The target is a bacterial cupin type-2 domain-containing protein, of which this sequence may be a single domain. The site combines a face of β-strands with neighbouring loops, and the binder is a nanobody. Every structure and binding effect here comes from computation rather than measurement.

Target: MDPKHGNLFADVPVGAPDEIFQPLLERKGLKIERIISNGQASPPGFWYDSPQDEWVMVVSGSAGIECEGDTAPRVMRPGDWLHVPAHCRHRVAWTDGGEPTVWLAVHCDAA

Starting nanobody: QVQLVESGGGLVQAGGSLRLSCAASGSTSSIQVEGWYRQAPGKQRELVAAIRKGGLPGYADSVKGRFTLSRDNAKNTVYLQMNSLKPEDTAVYYCNVRGYGGYWGQGTQVTVSS

Computed backbone of the complex, before any changes:
Amino acid sequence: MDPKHGNLFADVPVGAPDEIFQPLLERKGLKIERIISNGQASPPGFWYDSPQDEWVMVVSGSAGIECEGDTAPRVMRPGDWLHVPAHCRHRVAWTDGGEPTVWLAVHCDAA
Amino acid sequence: QVQLVESGGGLVQAGGSLRLSCAASGSTSSIQVEGWYRQAPGKQRELVAAIRKGGLPGYADSVKGRFTLSRDNAKNTVYLQMNSLKPEDTAVYYCNVRGYGGYWGQGTQVTVSS
């Protein structure tokens, strides 16, 4: 298997109309991906639900993540991370309106 | 590049059912999110249902319990089963996929008569 490398800040489109999802490493039970948001957020009432754990970090930009049961979105700034356990429903309440938000997300099988 | 072909739209009486299909071809291994949007005349396009690769489907409140999103991995096809249709479901329905870029189908008309 040949080594691969990259930079999370390379080729970050500004103003893309849809979020961009780029797997960096994917194998059974594990996915590491870069996500790029340009102001996109989850529509009202929409919740993600995954059988895998997710560890997600904001690398640049900013966002608000709401987990089911929260009273308000959790504000995420560069360097902030959040572990979302399997089947914990969550949504992106907002992403930065003035610059792209770059996320690093790790999905792995639950214990 | 990904090409999307929608089918299954048409005219149906209120209370009826339709099944929309979206067949993907091309660089389909890059797809990470798949879903359906709709746009009624004079309205903004709205998300109806979506699924992330490996996740469970999510639905807009207006369609929960009536619509079901499913996927046939062998055919690279996503389905939207629409039951108990209402006149307010009348719209052009668009398939959308996202990964390294975003791709949209041409749209398929759904008309629900009272």
């Amino acid at each position: 298997m040949d080594p691969k490398h990259g930079n999370l800040f390379a080729d970050v489109p500004v103003g893309a109309p849809d979020e961009i999802f780029q797997p960096l490493l994917e194998r059974k039970g594990l996915k590491i991906e870069r996500i790029i948001s340009n102001g996109q957020a989850s529509p009202p009432g929409f919740w993600y639900d995954s059988p895998q754990d997710e560890w997600v970090m904001v690398v640049s930009g900013s966002a608000g993540i709401e987990c089911e049961g929260d009273t308000a979105p959790r504000v995420m700034r560069p360097g902030d991370w959040l572990h979302v356990p399997a089947h914990c429903r969550h949504r992106v309440a907002w992403t930065d309106g003035g610059e792209p938000t770059v996320w690093l997300a790790v999905h792995c099988d639950a214990a | 590049q990904v090409q999307l072909v929608e089918s299954g739209g048409g005219l149906v009486q209120a209370g009826g059912s339709l099944r929309l299909s979206c067949a993907a071809s091309g660089s389909t291994s890059s797809i990470q999110v798949e879903g359906w949007y709709r746009q009624a005349p004079g309205k903004q396009r709205e998300l109806v249902a979506a699924i992330r690769k490996g996740g469970l489907p999510g639905y807009a409140d207006s369609v929960k319990g009536r619509f079901t999103l499913s996927r046939d991995n062998a055919k690279n096809t996503v389905y939207l089963q629409m039951n108990s249709l209402k006149p307010e479901d009348t719209a052009v329905y668009y398939c959308n996929v996202r990964g390294y870029g975003g791709y949209w189908g041409q749209g398929t008309q759904v008309t629900v008569s009272s």

Numbering runs sequentially along each chain, without an antibody numbering scheme. Target residues are labelled as such, and all others belong to the binder.

At the start, CDR1 and CDR3 gather around the strand carrying target F21, Q22 and P23. CDR2 reaches target E26 and E33 and, with the framework, the loop from target P43 to D49. Each mutant is made from the running best and compared with it.

## Mutant 1: positions 58 and 100

Q: Does G58→L/Y100→W favour predicted binding or disfavour it?

A: It disfavours it in the model, so neither mutation is kept. In CDR2, G58 only grazes the target, whereas leucine packs against target F46, Y48 and D49. However, A50 and R52 lose packing, and L56 loses its backbone hydrogen bond to target D49, suggesting that the leucine displaces its neighbours. In CDR3, tryptophan keeps the tyrosine's contact with target Q22 but loses target P23. Either mutation could be responsible.

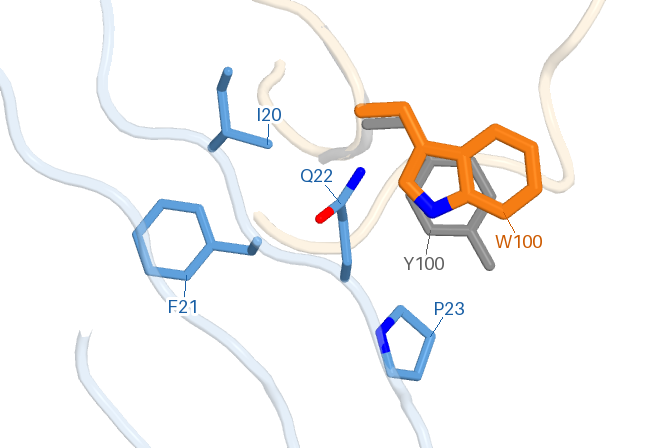
Y100→W beside target F21, Q22 and P23, with the old side chain gray, the new one orange and target residues blue. Throughout, dashed lines are the polar contacts of just the one model drawn; some don't hold up in repeat predictions, and the text doesn't count them.

## Mutant 2: positions 52 and 100

Q: Suppose someone swapped in R52→K/Y100→V. Would that be an upgrade for predicted binding?

A: No, a predicted downgrade, and both are dropped. Lysine in CDR2 still lies against target Y48, but despite its positive charge it loses arginine's salt bridge to target E33. The small valine gives up tyrosine's packing on target Q22 and P23. Both losses are plausible causes.

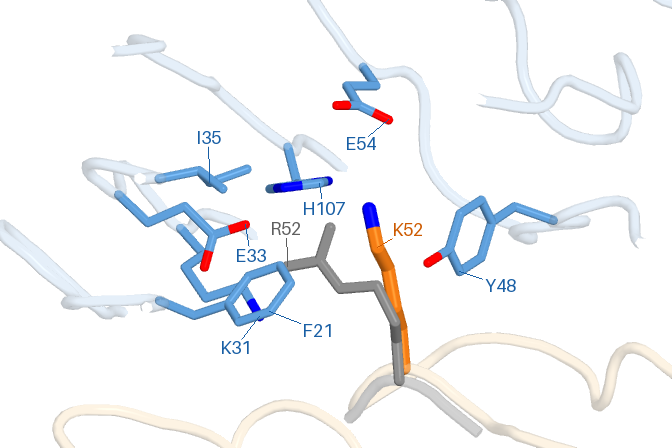
R52→K among target F21, E33 and Y48.

## Mutant 3: positions 53 and 102

Q: Would K53→R/G102→I be a gain or a loss for modelled binding?

A: A modelled loss, leaving the running best unchanged. K53 in CDR2 forms a salt bridge with target E26, which arginine merely brushes. Isoleucine in CDR3 adds packing on target P17, D18 and I20, where glycine hardly reaches. The lost bridge may outweigh this, or a greasy side chain may suit the acidic loop poorly.

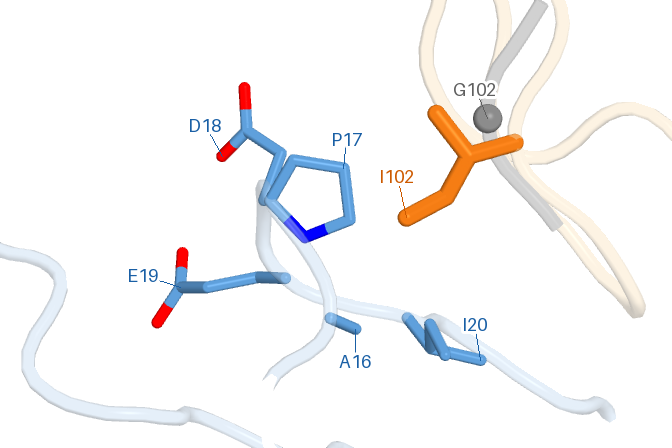
G102→I next to target P17, D18 and I20.

## Mutant 4: position 52

Q: Does R52→Q strengthen or weaken the predicted complex?

A: It is predicted to weaken it, so arginine stays. The shorter, neutral glutamine loses both the salt bridge to target E33 and the packing on target Y48. A new bridge between R98 and target E19 does not make up the difference. With only one mutation involved, this suggests that arginine's reach and charge matter here.

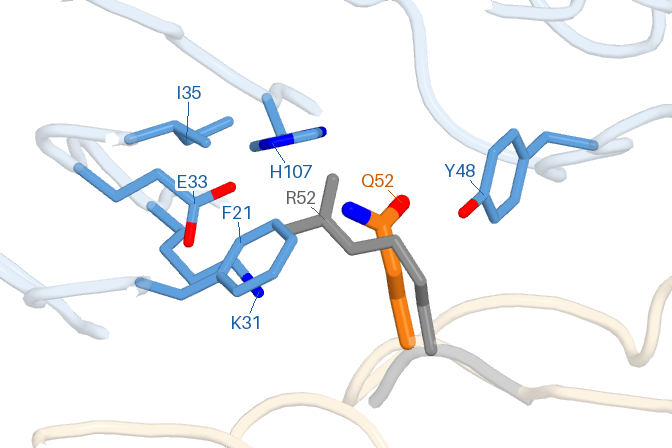
R52→Q near target E33, Y48 and H107.

## Mutant 5: positions 56 and 96

Q: Is L56→F/N96→G something I'd regret ordering, going by predicted binding?

A: Probably; predicted binding gets far worse, and the pair is discarded. L56 in CDR2 packs on target D49 and shares a backbone hydrogen bond with it, while N96, at the base of CDR3, has no lasting target contact. The mutant cannot be placed reliably on the target. Phenylalanine might crowd the interface, or glycine might loosen CDR3.

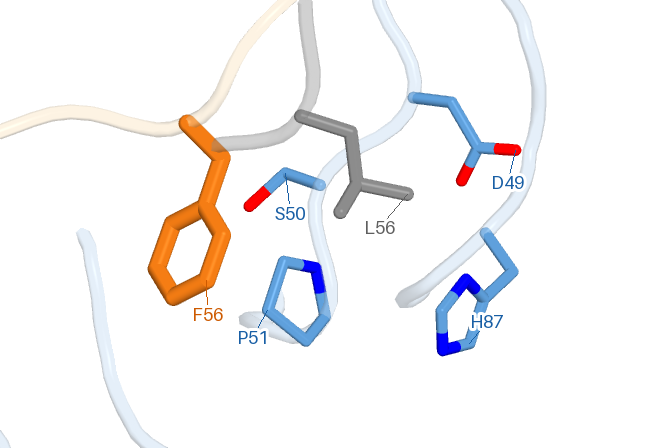
L56→F by target D49, S50 and P51.

## Mutant 6: position 96

Q: Would you expect N96→L to destabilise the binder–target complex?

A: Yes, the complex is predicted to be destabilised, so N96 remains. Again no dependable binding arrangement emerges, and target contacts offer no explanation. Since both designs lacking this asparagine fare badly, it may support the shape of CDR3 from within the nanobody.

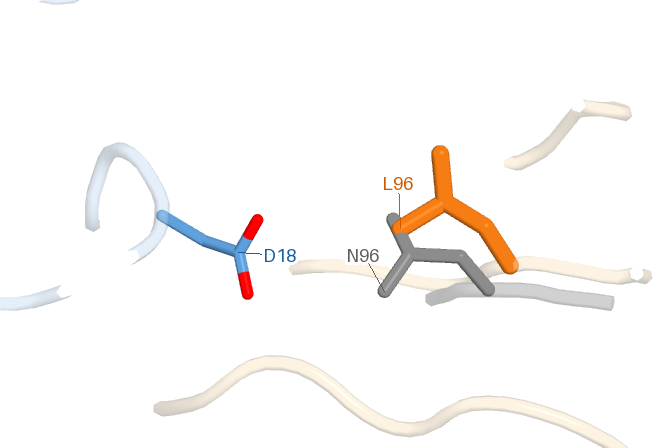
N96→L with target D18.

## Mutant 7: position 33

Q: Does V33→F favour predicted binding or disfavour it?

A: It favours it in the model, and this becomes the running best. Both valine and phenylalanine at this CDR1 position pack on target F21, so no new partner explains the gain. The larger aromatic side chain probably covers the target's ring more fully.

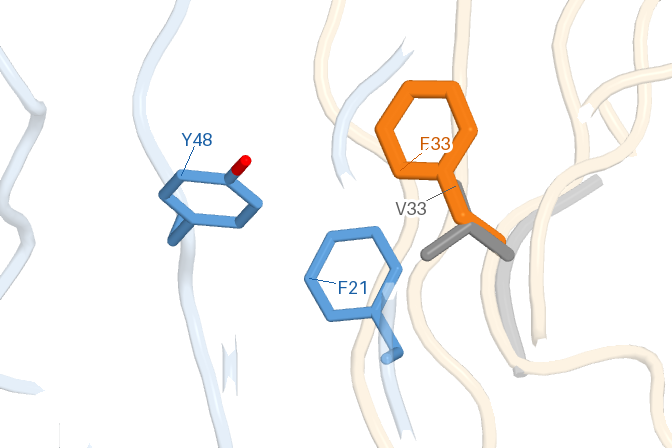
V33→F beside target F21 and Y48.

## Mutant 8: positions 33 and 98

Q: Suppose someone swapped in F33→P/R98→Y. Would predicted binding get an upgrade?

A: No, a large predicted downgrade, and neither is retained. In the running best, F33 and CDR3's R98 both press on target F21, and R98 also forms a salt bridge with target D18. Neither replacement holds a steady contact, and the nanobody docks differently. Proline may distort CDR1 and tyrosine removes a charge, but their effects cannot be separated.

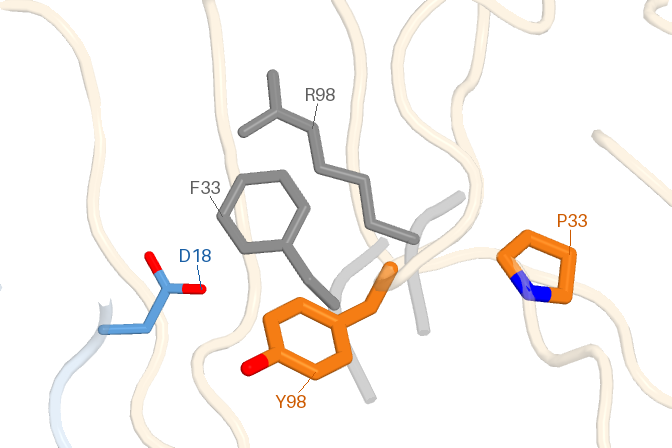
R98→Y/F33→P with target D18, the old binder laid onto the new pose.

## Mutant 9: position 58

Q: Would G58→D be a gain or a loss for modelled binding?

A: A modelled loss, so glycine stays. Where glycine hardly touches, aspartate packs on target F46, hydrogen-bonds to the backbone of target W47 and forms a salt bridge with target R89. Meanwhile, framework K64 loses its hydrogen bond to the backbone of target G45. Leucine here also came with lost contacts elsewhere, so there may be little room for a side chain.

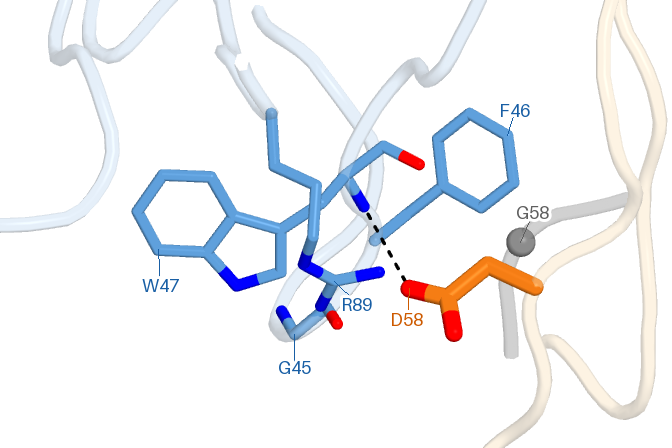
G58→D among target F46, W47 and R89.

## Mutant 10: position 55

Q: Does G55→W strengthen or weaken the predicted complex?

A: It is predicted to strengthen it, and W55 joins the running best. Glycine at this CDR2 position only skims the target's loop. Tryptophan packs against target Y48, D49, S50, P51, H90 and H107, and hydrogen-bonds to target S50. Its broad ring system seems to fill vacant space lined with aromatic and polar groups.

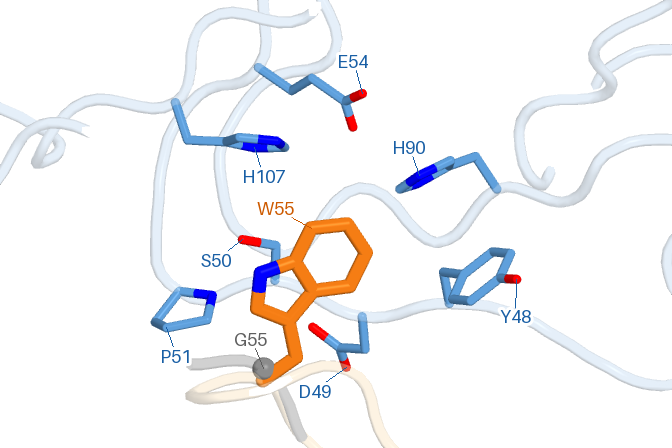
G55→W among target Y48, S50, P51, H90 and H107.

## Mutant 11: position 52

Q: Is R52→I something I'd regret ordering, in terms of predicted binding?

A: Probably; predicted binding becomes much worse, and R52 is kept. Isoleucine preserves packing on target Y48 but loses target F21 and the salt bridge to target E33. W55 also slips away from target D49 and P51. Lysine, glutamine and isoleucine all miss the bridge, which points to a specific need for arginine's long, charged side chain.

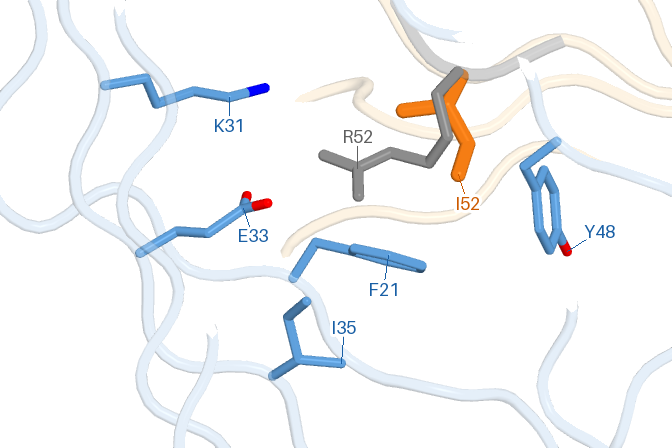
R52→I near target F21, E33 and Y48.

## Mutant 12: position 32

Q: Would you expect Q32→E to destabilise the complex?

A: No, predicted stability stays about the same, and the running best keeps Q32. Both side chains pack from CDR1 onto target F21 and P23. Glutamate turns the hydrogen bond with target K31 into a salt bridge, but also brings negative charge close to target E26 and E33. Attraction and repulsion may roughly cancel.

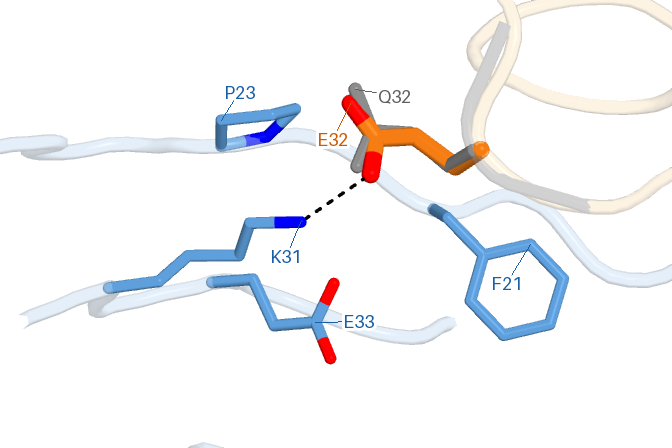
Q32→E beside target P23, K31 and E33.

## Mutant 13: position 53

Q: Does K53→F favour predicted binding or disfavour it?

A: It strongly disfavours it in the model, so lysine stays. In the running best, K53 makes only glancing contact with target E26 and K31. Phenylalanine instead packs on target F21, the nanobody shifts, and Q32 loses its hold on target F21, P23 and K31. The new ring may compete for surface that CDR1 already uses.

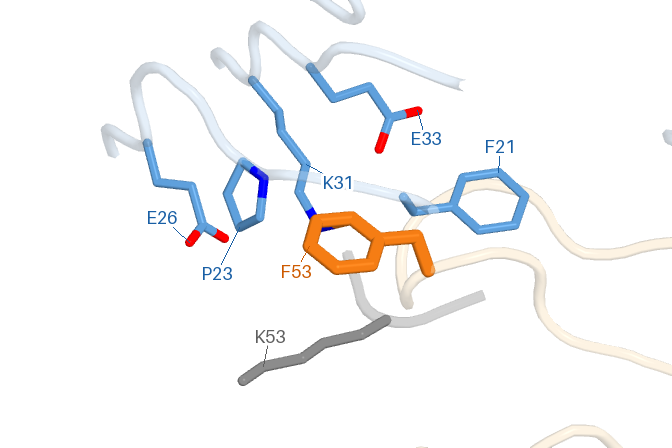
K53→F near target F21, E26 and K31, the old binder laid onto the new pose.

## Mutant 14: positions 98 and 99

Q: Suppose someone swapped in R98→K/G99→S. Would that upgrade predicted binding?

A: Yes, a predicted upgrade, and both enter the running best. Lysine keeps arginine's packing on target D18 and F21 and its salt bridge to target D18, though not another to target E19. Serine keeps glycine's backbone hydrogen bond to target F21. These contacts do not explain the improvement, and neither mutation can be credited alone.

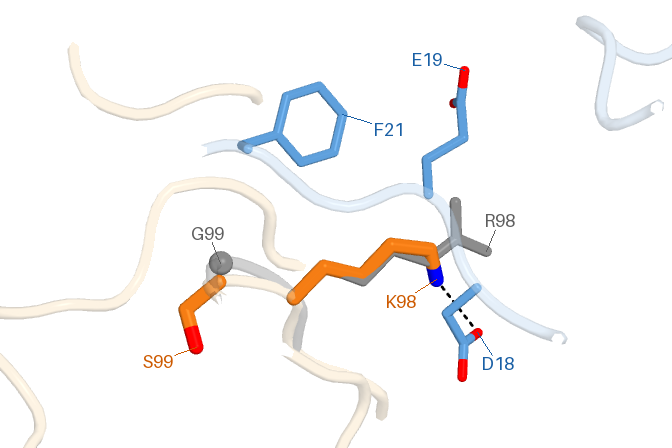
R98→K/G99→S with target D18, E19 and F21.

## Mutant 15: position 55

Q: Would W55→R be a gain or a loss for modelled binding?

A: A large modelled loss, so tryptophan remains. Arginine touches target S50 and hydrogen-bonds to target H107, but gives up the packing on target Y48, D49 and P51. K64 also loses its bond to target G45. A long, flexible side chain is apparently a poor substitute for a broad, flat one here.

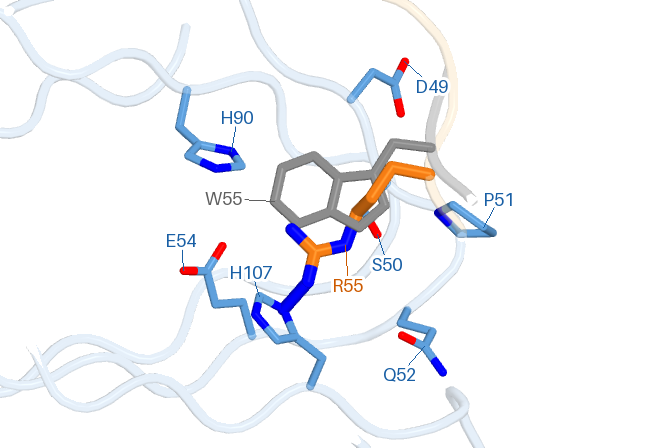
W55→R among target D49, S50, P51 and H107.

## Mutant 16: position 33

Q: Does F33→V strengthen or weaken the predicted complex?

A: It is predicted to weaken it, and F33 stays. Valine still meets target F21, as it did at the start. The preference for phenylalanine therefore holds with W55, K98 and S99 present, consistent with fuller packing against the same partner.

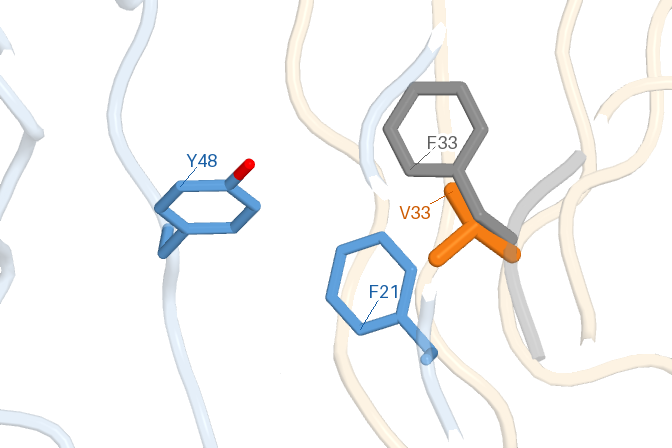
F33→V beside target F21 and Y48.

## Mutant 17: positions 32, 99, 101 and 102

Q: Is Q32→E/S99→G/G101→E/G102→S something I'd regret ordering, judging by predicted binding?

A: No, predicted binding improves, and all four pass into the running best. E32 again pairs with target K31 near acidic neighbours. G99 preserves the backbone bond to target F21, and position 101 in CDR3 still makes no stable contact. Unlike glycine, S102 packs against target D18 and hydrogen-bonds to it, although K98 loses its salt bridge there. Y100 gains packing on target I20 and a backbone bond to target F21.

Since Q32→E alone made little difference earlier, the gain may come from a better-seated CDR3, but no single mutation is shown to cause it.

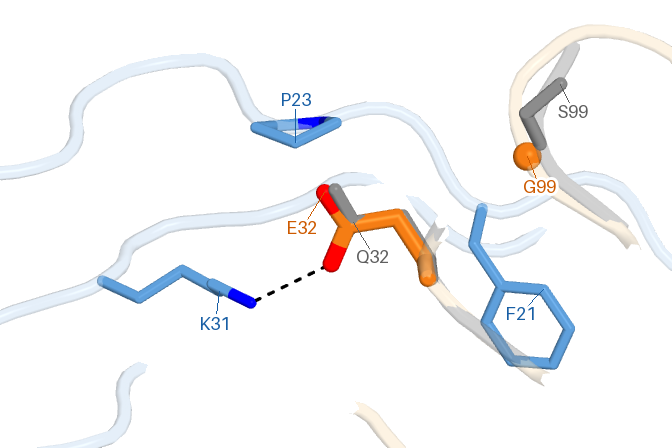
Q32→E/S99→G with target F21, P23 and K31.

## Mutant 18: positions 32, 50, 99 and 100

Q: Would you expect E32→V/A50→S/G99→A/Y100→N to destabilise the complex?

A: Yes, the complex is predicted to be greatly destabilised, and none of these is kept. Valine loses E32's contacts with target F21, P23 and K31. In CDR2, serine only brushes target F46, on which alanine packs. Positions 99 and 100 lose their backbone bonds to target F21, and Y100's packing disappears. The nanobody shifts, and F33 leaves target F21 too. Losing several holds on one strand probably explains this, though the blame cannot be divided.

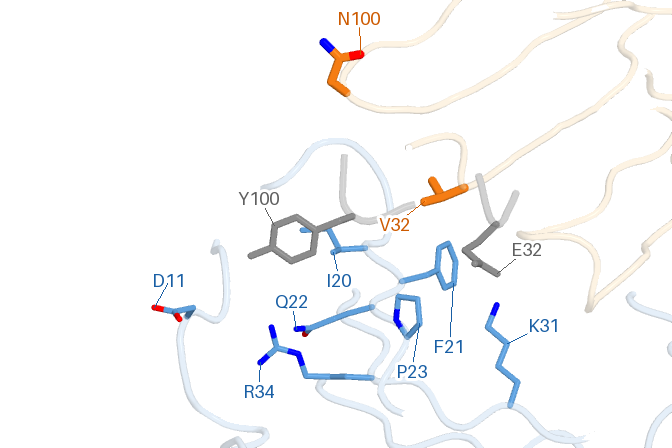
E32→V/Y100→N around target F21, Q22, P23 and K31.

## The final design

The overall best is mutant 17, which differs from the start by Q32→E/V33→F/G55→W/R98→K/G101→E/G102→S. It is predicted to bind far better than the starting nanobody, with a confidently modelled interface.

Final nanobody: QVQLVESGGGLVQAGGSLRLSCAASGSTSSIEFEGWYRQAPGKQRELVAAIRKGWLPGYADSVKGRFTLSRDNAKNTVYLQMNSLKPEDTAVYYCNVKGYESYWGQGTQVTVSS

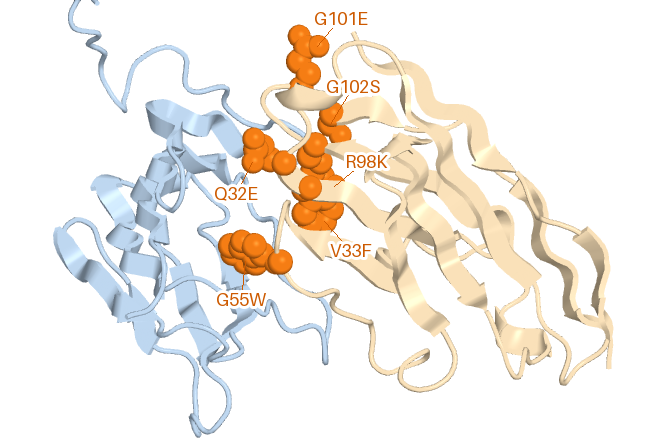
The whole final complex, with the target pale blue, the binder pale orange and side chains that differ from the start as orange spheres.

## What this target wants

The predictions favour a binder that surrounds target F21. That means phenylalanine rather than valine at 33, glutamine or glutamate at 32 reaching target K31, and CDR3 backbone bonds from Y100 and a small residue at 99. Nearby, K98 and S102 meet target D18, although their individual contributions are unresolved.

In CDR2, the predictions favour arginine at 52 to pair with target E33, and tryptophan at 55 to lie against target Y48, the adjoining loop and target H107. L56, A50 and framework L47 and K64 complete the contact along that loop.

They argue against replacing R52 or N96, putting arginine at 55 or phenylalanine at 53, and adding a side chain at 58. Added contacts are predicted to help most clearly where they fill empty space and leave the neighbouring interactions in place.